# Substitutions in a nanobody against a TonB family protein

Target, a TonB family protein from an Ignavibacteriales bacterium (possibly a single domain): MFGCCGSKEDQNVLYRGCGNSGTSVQLGEPIIVVEFISVTEDTSFYELPKIVSGIVALQSKIKYPDNARRSMIEVKVHVSVDLDSLGKIENCKLLKGIDPECDSATIDGIKKQIFVPAKRKGISIKDTFAIVILFKLQ

Starting nanobody (VHH): QVQLVESGGGLVQAGGSLRLSCAASGSDDIFLRSGWYRQAPGKQRELVAAIILFEKIKYADSVKGRFTLSRDNAKNTVYLQMNSLKPEDTAVYYCNVKDSRGYWGQGTQVTVSS

The site lies mostly on strands of the target, with some adjoining loop residues. Target Ile37, Val39, Leu95 and Ala130 offer nonpolar surface, His78 and Thr128 add polar groups, and Glu41, Lys76, Asp82 and Lys93 supply charge. The nanobody engages it through CDR1 and CDR2.

All structures and binding outcomes here are computed predictions, and none is measured. Numbering is sequential along each chain and follows no antibody scheme. Every substitution is in the binder and is made on the working design, the best sequence so far.

## 1. Lys98Ala + Ser100Asn

Both positions are in CDR3. Lys98 grazes target Ile37 and Ser38, and Ser100 grazes target Glu35 and Ile37. In terms of predicted binding, the pair makes the binder far inferior to the working design. The mutant cannot be placed reliably on the target and is dropped. Such faint original contacts do not explain so large a loss.

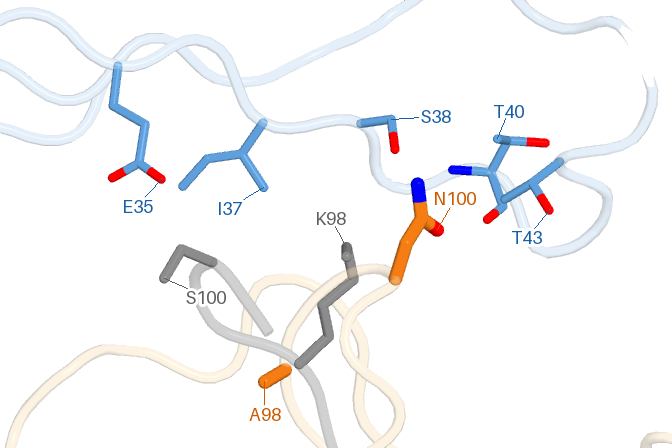
Lys98Ala + Ser100Asn overlaid on the earlier pose, with old side chains gray, new ones orange, and target Glu35, Ile37, Ser38, Thr40 and Thr43 blue. In every panel, a dashed line is a polar contact in that particular model; the description keeps to bonds found in a majority of the models.

## 2. Leu53Asn

Leu53, in CDR2, rests against target Val39, Leu95 and Thr128. Following Leu53Asn, the modelled complex shows severely impaired binding, with no dependable arrangement of the two chains. Asparagine is close to leucine in size, so the likely problem is a polar amide that gives up water to face a mostly nonpolar patch.

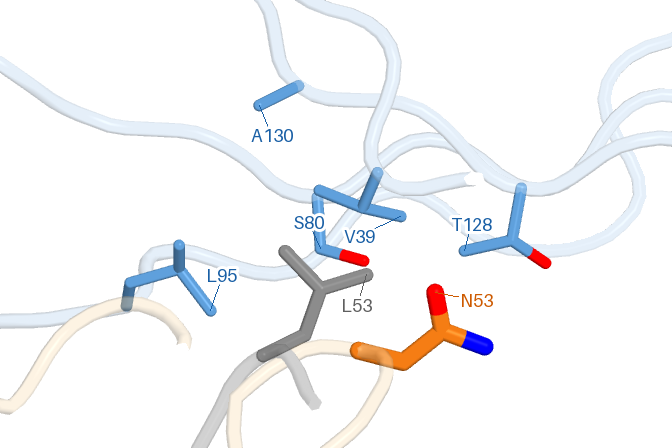
Leu53Asn overlaid on the earlier pose, with target Val39, Ser80, Leu95, Thr128 and Ala130.

## 3. Ala50His + Leu53Trp

In CDR2, Ala50 only just reaches target Glu41, while Leu53 meets target Val39, Leu95 and Thr128. The pair, compared with the working design, is predicted to reduce affinity sharply. No trustworthy binding geometry emerges. Both side chains grow considerably, so crowding is plausible, but it could arise at either position.

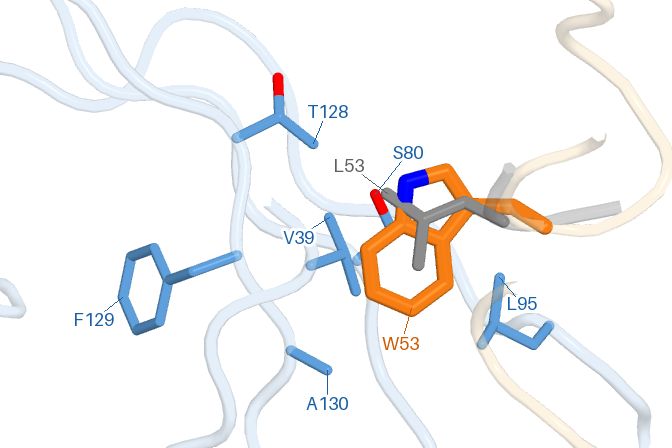
Leu53Trp with target Val39, Ser80, Leu95, Thr128, Phe129 and Ala130.

## 4. Asp29Pro + Leu53Ser

Asp29, in CDR1, lies against target Lys76 and forms a salt bridge with it. Leu53 covers the patch around target Val39 and Leu95. This pair vs. the working design: much weaker in the prediction, with the binder's placement uncertain. Proline removes a charge and constrains the backbone, and serine removes nonpolar bulk. Either could account for the loss.

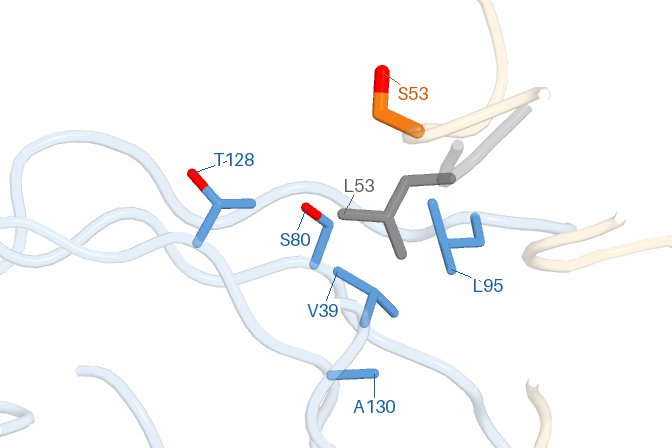
Leu53Ser overlaid on the earlier pose, with target Val39, Ser80, Leu95, Thr128 and Ala130.

## 5. Asp29Ile + Asp99Pro

Asp29 pairs with target Lys76, and Asp99, in CDR3, brushes target Ile37. Expected effect on affinity: strongly detrimental. The complex is too uncertain for new contacts to be read. Isoleucine cannot form the salt bridge and proline may reshape CDR3, but their effects cannot be separated here.

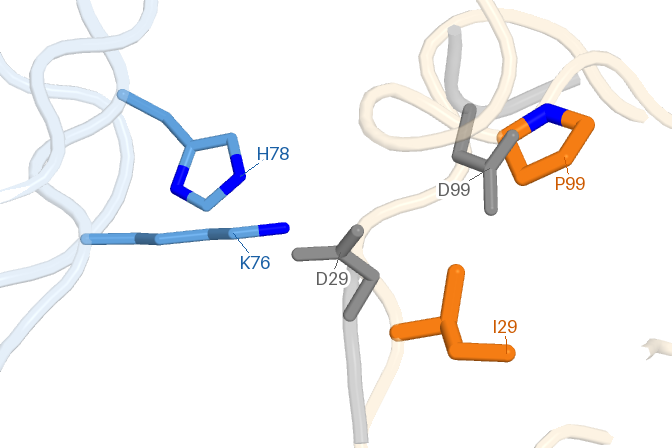
Asp29Ile + Asp99Pro overlaid on the earlier pose, with target Lys76 and His78.

## 6. Arg33Lys + Lys98Leu

Arg33, in CDR1, hydrogen-bonds to the backbone of target Val39 and Thr40. Lys98 sits at the fringe of target Ile37 and Ser38. In terms of modelled binding, the pair makes the binder inferior to the working design.

Lys33 keeps the bond to target Thr40 but only leans against Val39, and Leu98 makes no lasting contact. Binder Phe54 picks up target His78 and Lys96, and binder Lys58 settles against target Glu41. Meanwhile binder Ile30 loses target His78, and binder Leu53 loses target Thr128. Lysine may be unable to span the backbone as arginine's broad guanidinium does, though Leu98 could also contribute.

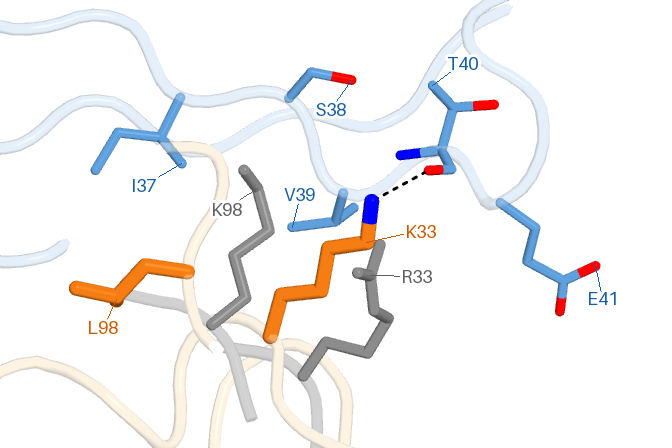
Arg33Lys + Lys98Leu with target Ile37, Ser38, Val39, Thr40 and Glu41.

## 7. Arg33Leu

Arg33, with its hydrogen bonds to target Val39 and Thr40, now changes alone. Following Arg33Leu, the complex shows impaired binding in the prediction. Leu33 merely skims target Val39, and binder Lys98 gains a hydrogen bond to the backbone of target Ser38. That apparently fails to compensate, suggesting that this target loop favors a hydrogen-bond donor at binder position 33.

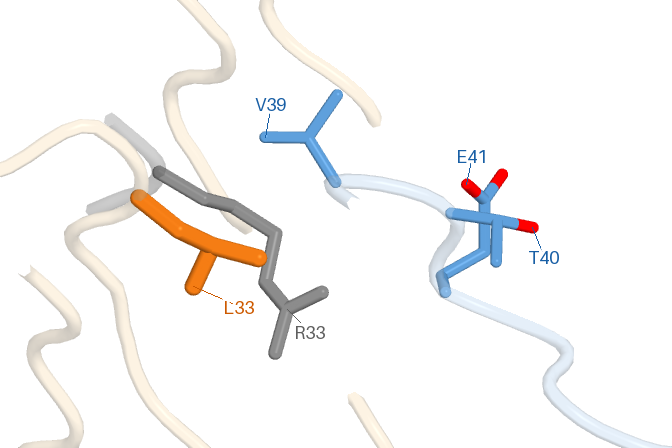
Arg33Leu with target Val39, Thr40 and Glu41.

## 8. Ser34Met

Ser34, in CDR1, has no persistent contact with the target. Ser34Met, compared with the working design, is predicted to enhance affinity, and it is carried forward.

Met34 has no persistent contact either, but binder Ile30 now meets target Leu95, and binder Leu32 meets target Val39. The benefit is probably indirect. Methionine may fill space within the nanobody and hold CDR1 so that its nonpolar side chains fit the target better.

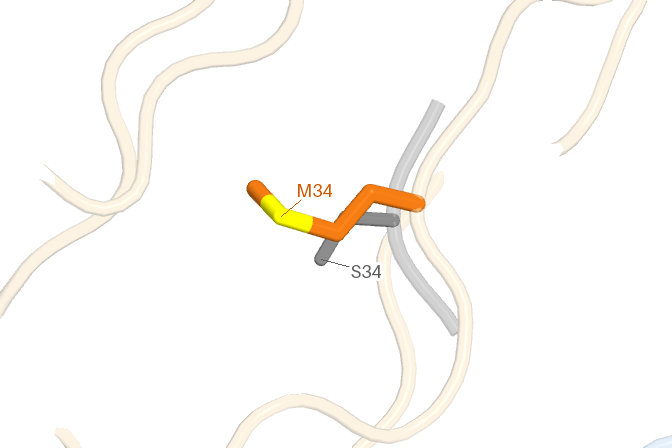
Ser34Met, with no target residue near enough to be drawn.

## 9. Arg33Lys + Ile52Arg

Arg33 bonds to the backbone of target Val39 and Thr40, and Ile52, in CDR2, lies against the same valine. This pair vs. the working design, which now has Met34: computed to be far weaker, with no reliable docking. Changing two neighbors of one target loop may undo the fit there, though neither substitution can be singled out.

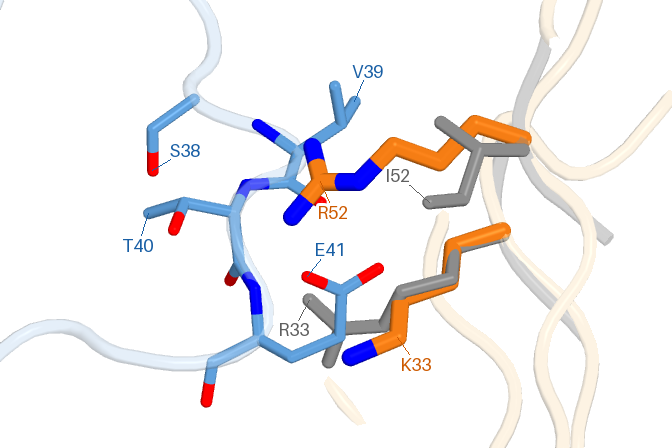
Arg33Lys + Ile52Arg overlaid on the earlier pose, with target Ser38, Val39, Thr40 and Glu41.

## 10. Ile52Lys

Ile52 makes a nonpolar contact with target Val39. Predicted effect on affinity, Ile52Lys: strongly detrimental. The binder finds no well-defined position. In this sequence context, a flexible, charged side chain seems a poor replacement for the branched hydrocarbon, but there are no contacts to confirm the reason.

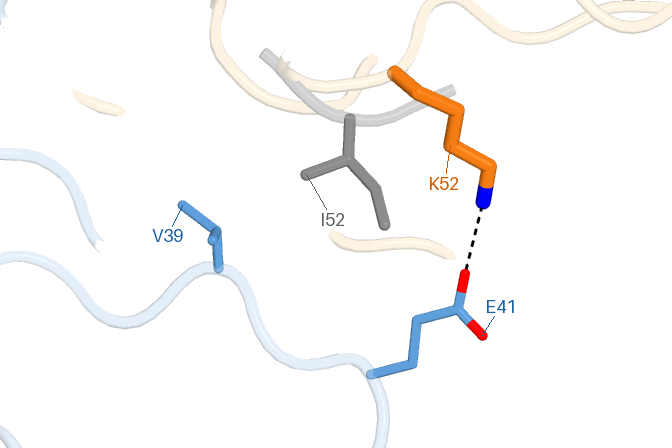
Ile52Lys with target Val39 and Glu41.

## 11. Leu53Gln

Leu53 still sits among target Val39, Leu95 and Thr128. In terms of expected binding, Leu53Gln makes the binder far inferior to the working design, and the complex is poorly defined. Glutamine reaches farther than asparagine yet also fares badly, which supports the inference that this position needs nonpolar surface.

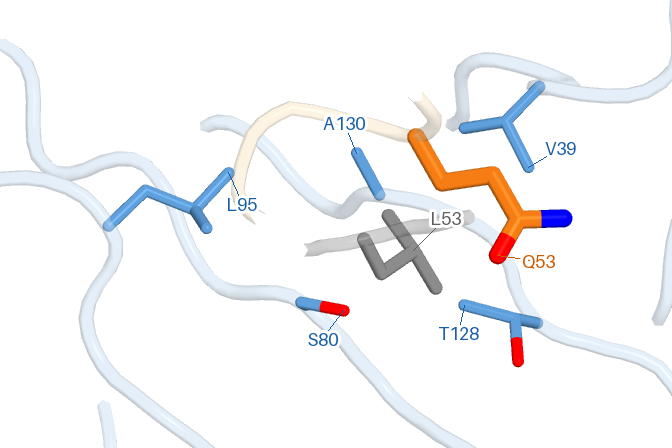
Leu53Gln with target Val39, Ser80, Leu95, Thr128 and Ala130.

## 12. Phe54Gln

Phe54, in CDR2, rests on target Leu95. Following Phe54Gln, the modelled complex shows essentially unchanged binding. Gln54 makes only glancing contact with that leucine, so the aromatic ring appears to add little on balance. The working design keeps Phe54.

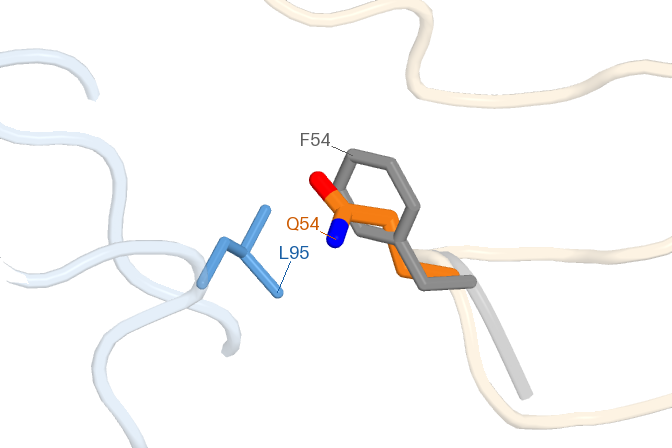
Phe54Gln with target Leu95.

## 13. Ile52Glu + Ile57Leu

Ile52 contacts target Val39, while Ile57, also in CDR2, has no stable partner on the target. The pair, compared with the working design, is predicted to reduce affinity greatly. No credible pose results. Glu52 would bring negative charge near target Glu41, so repulsion is a reasonable guess, although Leu57 is not tested alone.

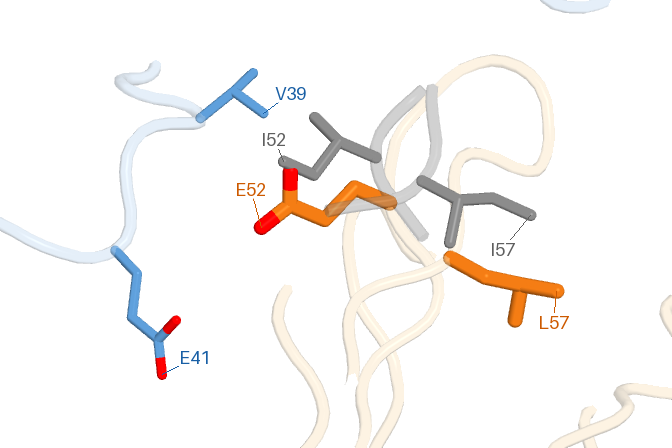
Ile52Glu + Ile57Leu with target Val39 and Glu41.

## 14. Lys56Arg

In the working design, Lys56 of CDR2 forms a salt bridge with target Asp82 and a hydrogen bond with target Thr128. Lys56Arg vs. the working design: about equivalent in predicted binding. Arg56 keeps both interactions and also lies against the threonine. Either cation seems to serve, and lysine stays.

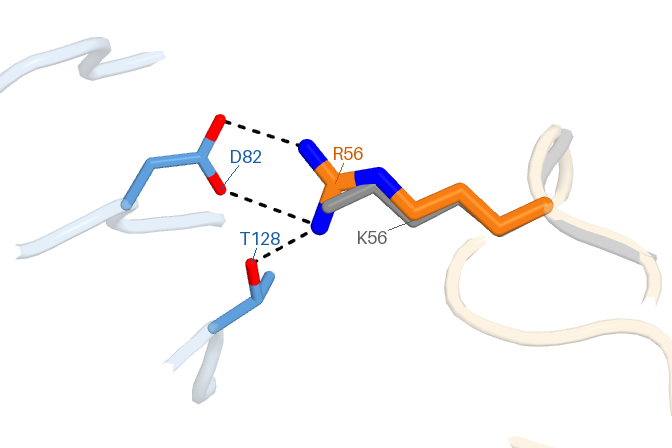
Lys56Arg with target Asp82 and Thr128.

## 15. Ile52Lys + Phe54Gln

Ile52 and Phe54 make nonpolar contacts with target Val39 and Leu95, respectively. Predicted effect on affinity: beneficial. Both substitutions join Met34 in the working design.

Lys52 lies along target Val39 and Glu41 and forms a salt bridge with the glutamate, while binder Lys58 loses its own bridge to it. Gln54 grazes target Leu95. Binder Ile30 gains contact with target Lys96 and binder Lys56 settles against target Thr128, whereas binder Leu32 leaves target Val39.

Lysine plausibly suits this spot because its hydrocarbon stem covers the valine while its tip reaches the acid. Yet alone it is predicted to be very damaging, and Phe54Gln alone is neutral, so the gain belongs to the combination. Removing the ring may let CDR2 adjust around the lysine, but the contacts do not establish this.

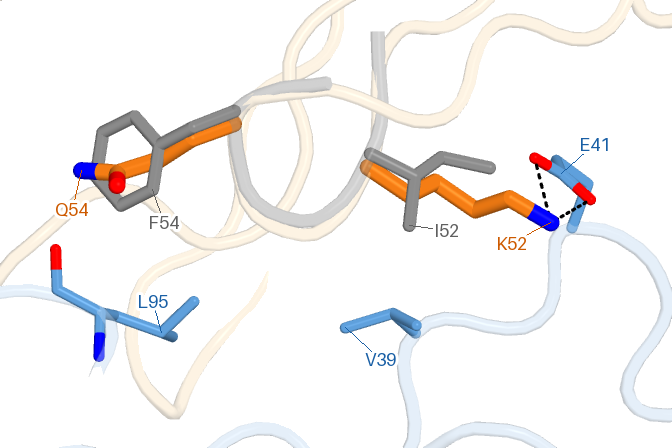
Ile52Lys + Phe54Gln with target Val39, Glu41 and Leu95.

## 16. Leu32Val

Leu32, in CDR1, fits against target Ile37 and Ala130. In terms of computed binding, Leu32Val makes the binder far inferior to the working design.

Val32 reaches the same residues, but the binder shifts. Binder Asp29, Ile30 and framework Leu47 lose their packing against target Lys76, Lys96 and Glu41, respectively. The shorter side chain may keep its partners only at a cost to the fit elsewhere.

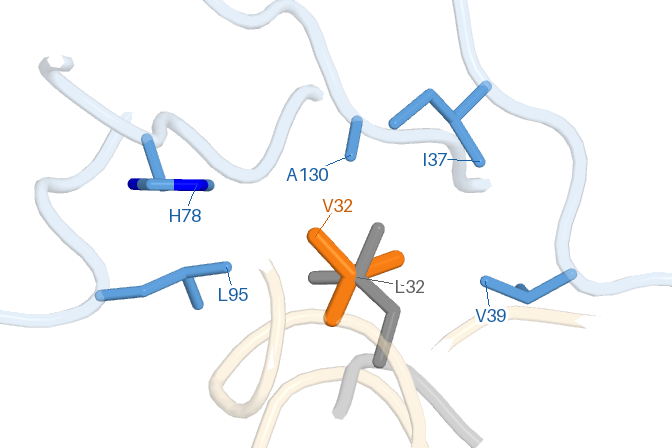
Leu32Val with target Ile37, Val39, His78, Leu95 and Ala130.

## 17. Ile30Val + Leu32Val

In CDR1, Ile30 contacts target His78 and Lys96, and Leu32 contacts target Ile37 and Ala130. Following both substitutions, the predicted complex shows impaired binding, though less severely than with Leu32Val alone. Val30 holds no consistent contact, while Val32 keeps its partners and adds target His78. That addition may soften the loss, but the shortened side chains seem to cover this surface less well.

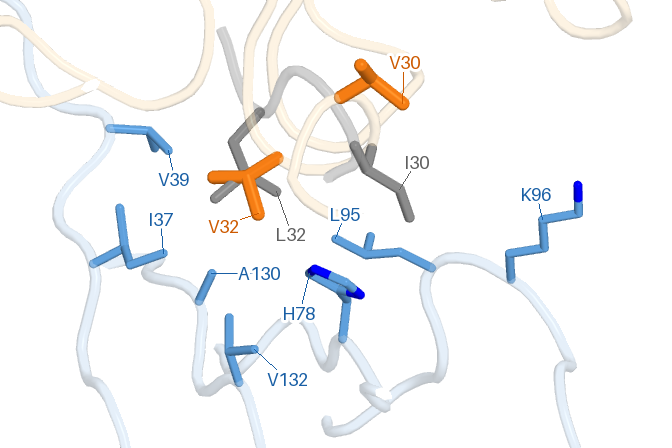
Ile30Val + Leu32Val with target Ile37, Val39, His78, Leu95, Lys96, Ala130 and Val132.

## 18. Asp29Ser + Ser100Gly

Asp29 forms its salt bridge with target Lys76, and Ser100 lightly touches target Glu35 and Ile37. The pair, compared with the working design, is predicted to roughly preserve affinity and is not adopted.

Ser29 hydrogen-bonds to target Lys76, and binder Asp28 takes over the salt bridge. Gly100 brushes target Ile37, and binder Lys98 bonds to the backbone of target Ser38. The neighboring acid probably makes up for the lost charge.

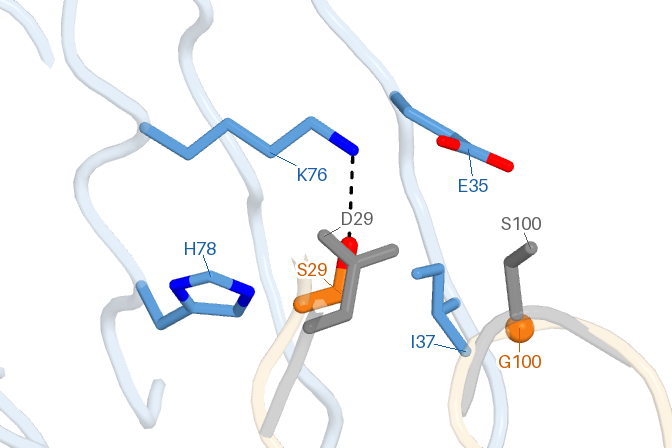
Asp29Ser + Ser100Gly with target Glu35, Ile37, Lys76 and His78.

## The resulting design

The best design overall carries Ser34Met + Ile52Lys + Phe54Gln. It is predicted to bind better than the starting nanobody, and its interface is modelled with moderate confidence.

Final sequence: QVQLVESGGGLVQAGGSLRLSCAASGSDDIFLRMGWYRQAPGKQRELVAAIKLQEKIKYADSVKGRFTLSRDNAKNTVYLQMNSLKPEDTAVYYCNVKDSRGYWGQGTQVTVSS

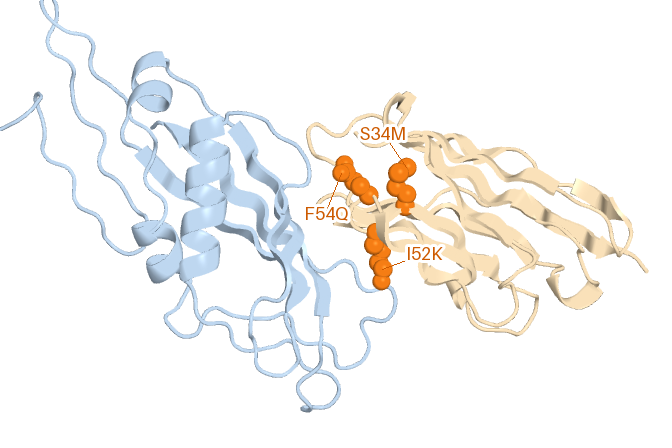
The whole final complex, with the target pale blue, the binder pale orange, and side chains that differ from the start as orange spheres.

## What this target wants from a binder

The predictions favor a nonpolar center built from CDR1 and CDR2. Binder Leu53 covers target Val39, Ser80, Leu95 and Thr128, binder Leu32 meets target Ile37 and Ala130, and binder Ile30 meets target His78 and Lys96. Aliphatic side chains of this size appear to fit, and methionine at binder position 34 seems to support them indirectly.

Around that center, the predictions favor matched polar groups. These are arginine at binder position 33 for the backbone of target Thr40, and an acid at 29, or possibly 28, for target Lys76. Lysine at 52 suits target Glu41, but helps only alongside Gln54. Binder position 56 accepts lysine or arginine. Binder Glu55 pairs with target Lys93, though its importance is untested.

The predictions disfavor polar amides at binder position 53, valine at 32, leucine at 33, and lysine at 52 while Phe54 remains. Tryptophan or serine at 53, arginine or glutamate at 52, proline at 29 or 99, and replacement of Lys98 also call for caution, though each appears only in a double mutant. Neighboring substitutions are best judged together, since their separate predicted effects can be a poor guide to the pair.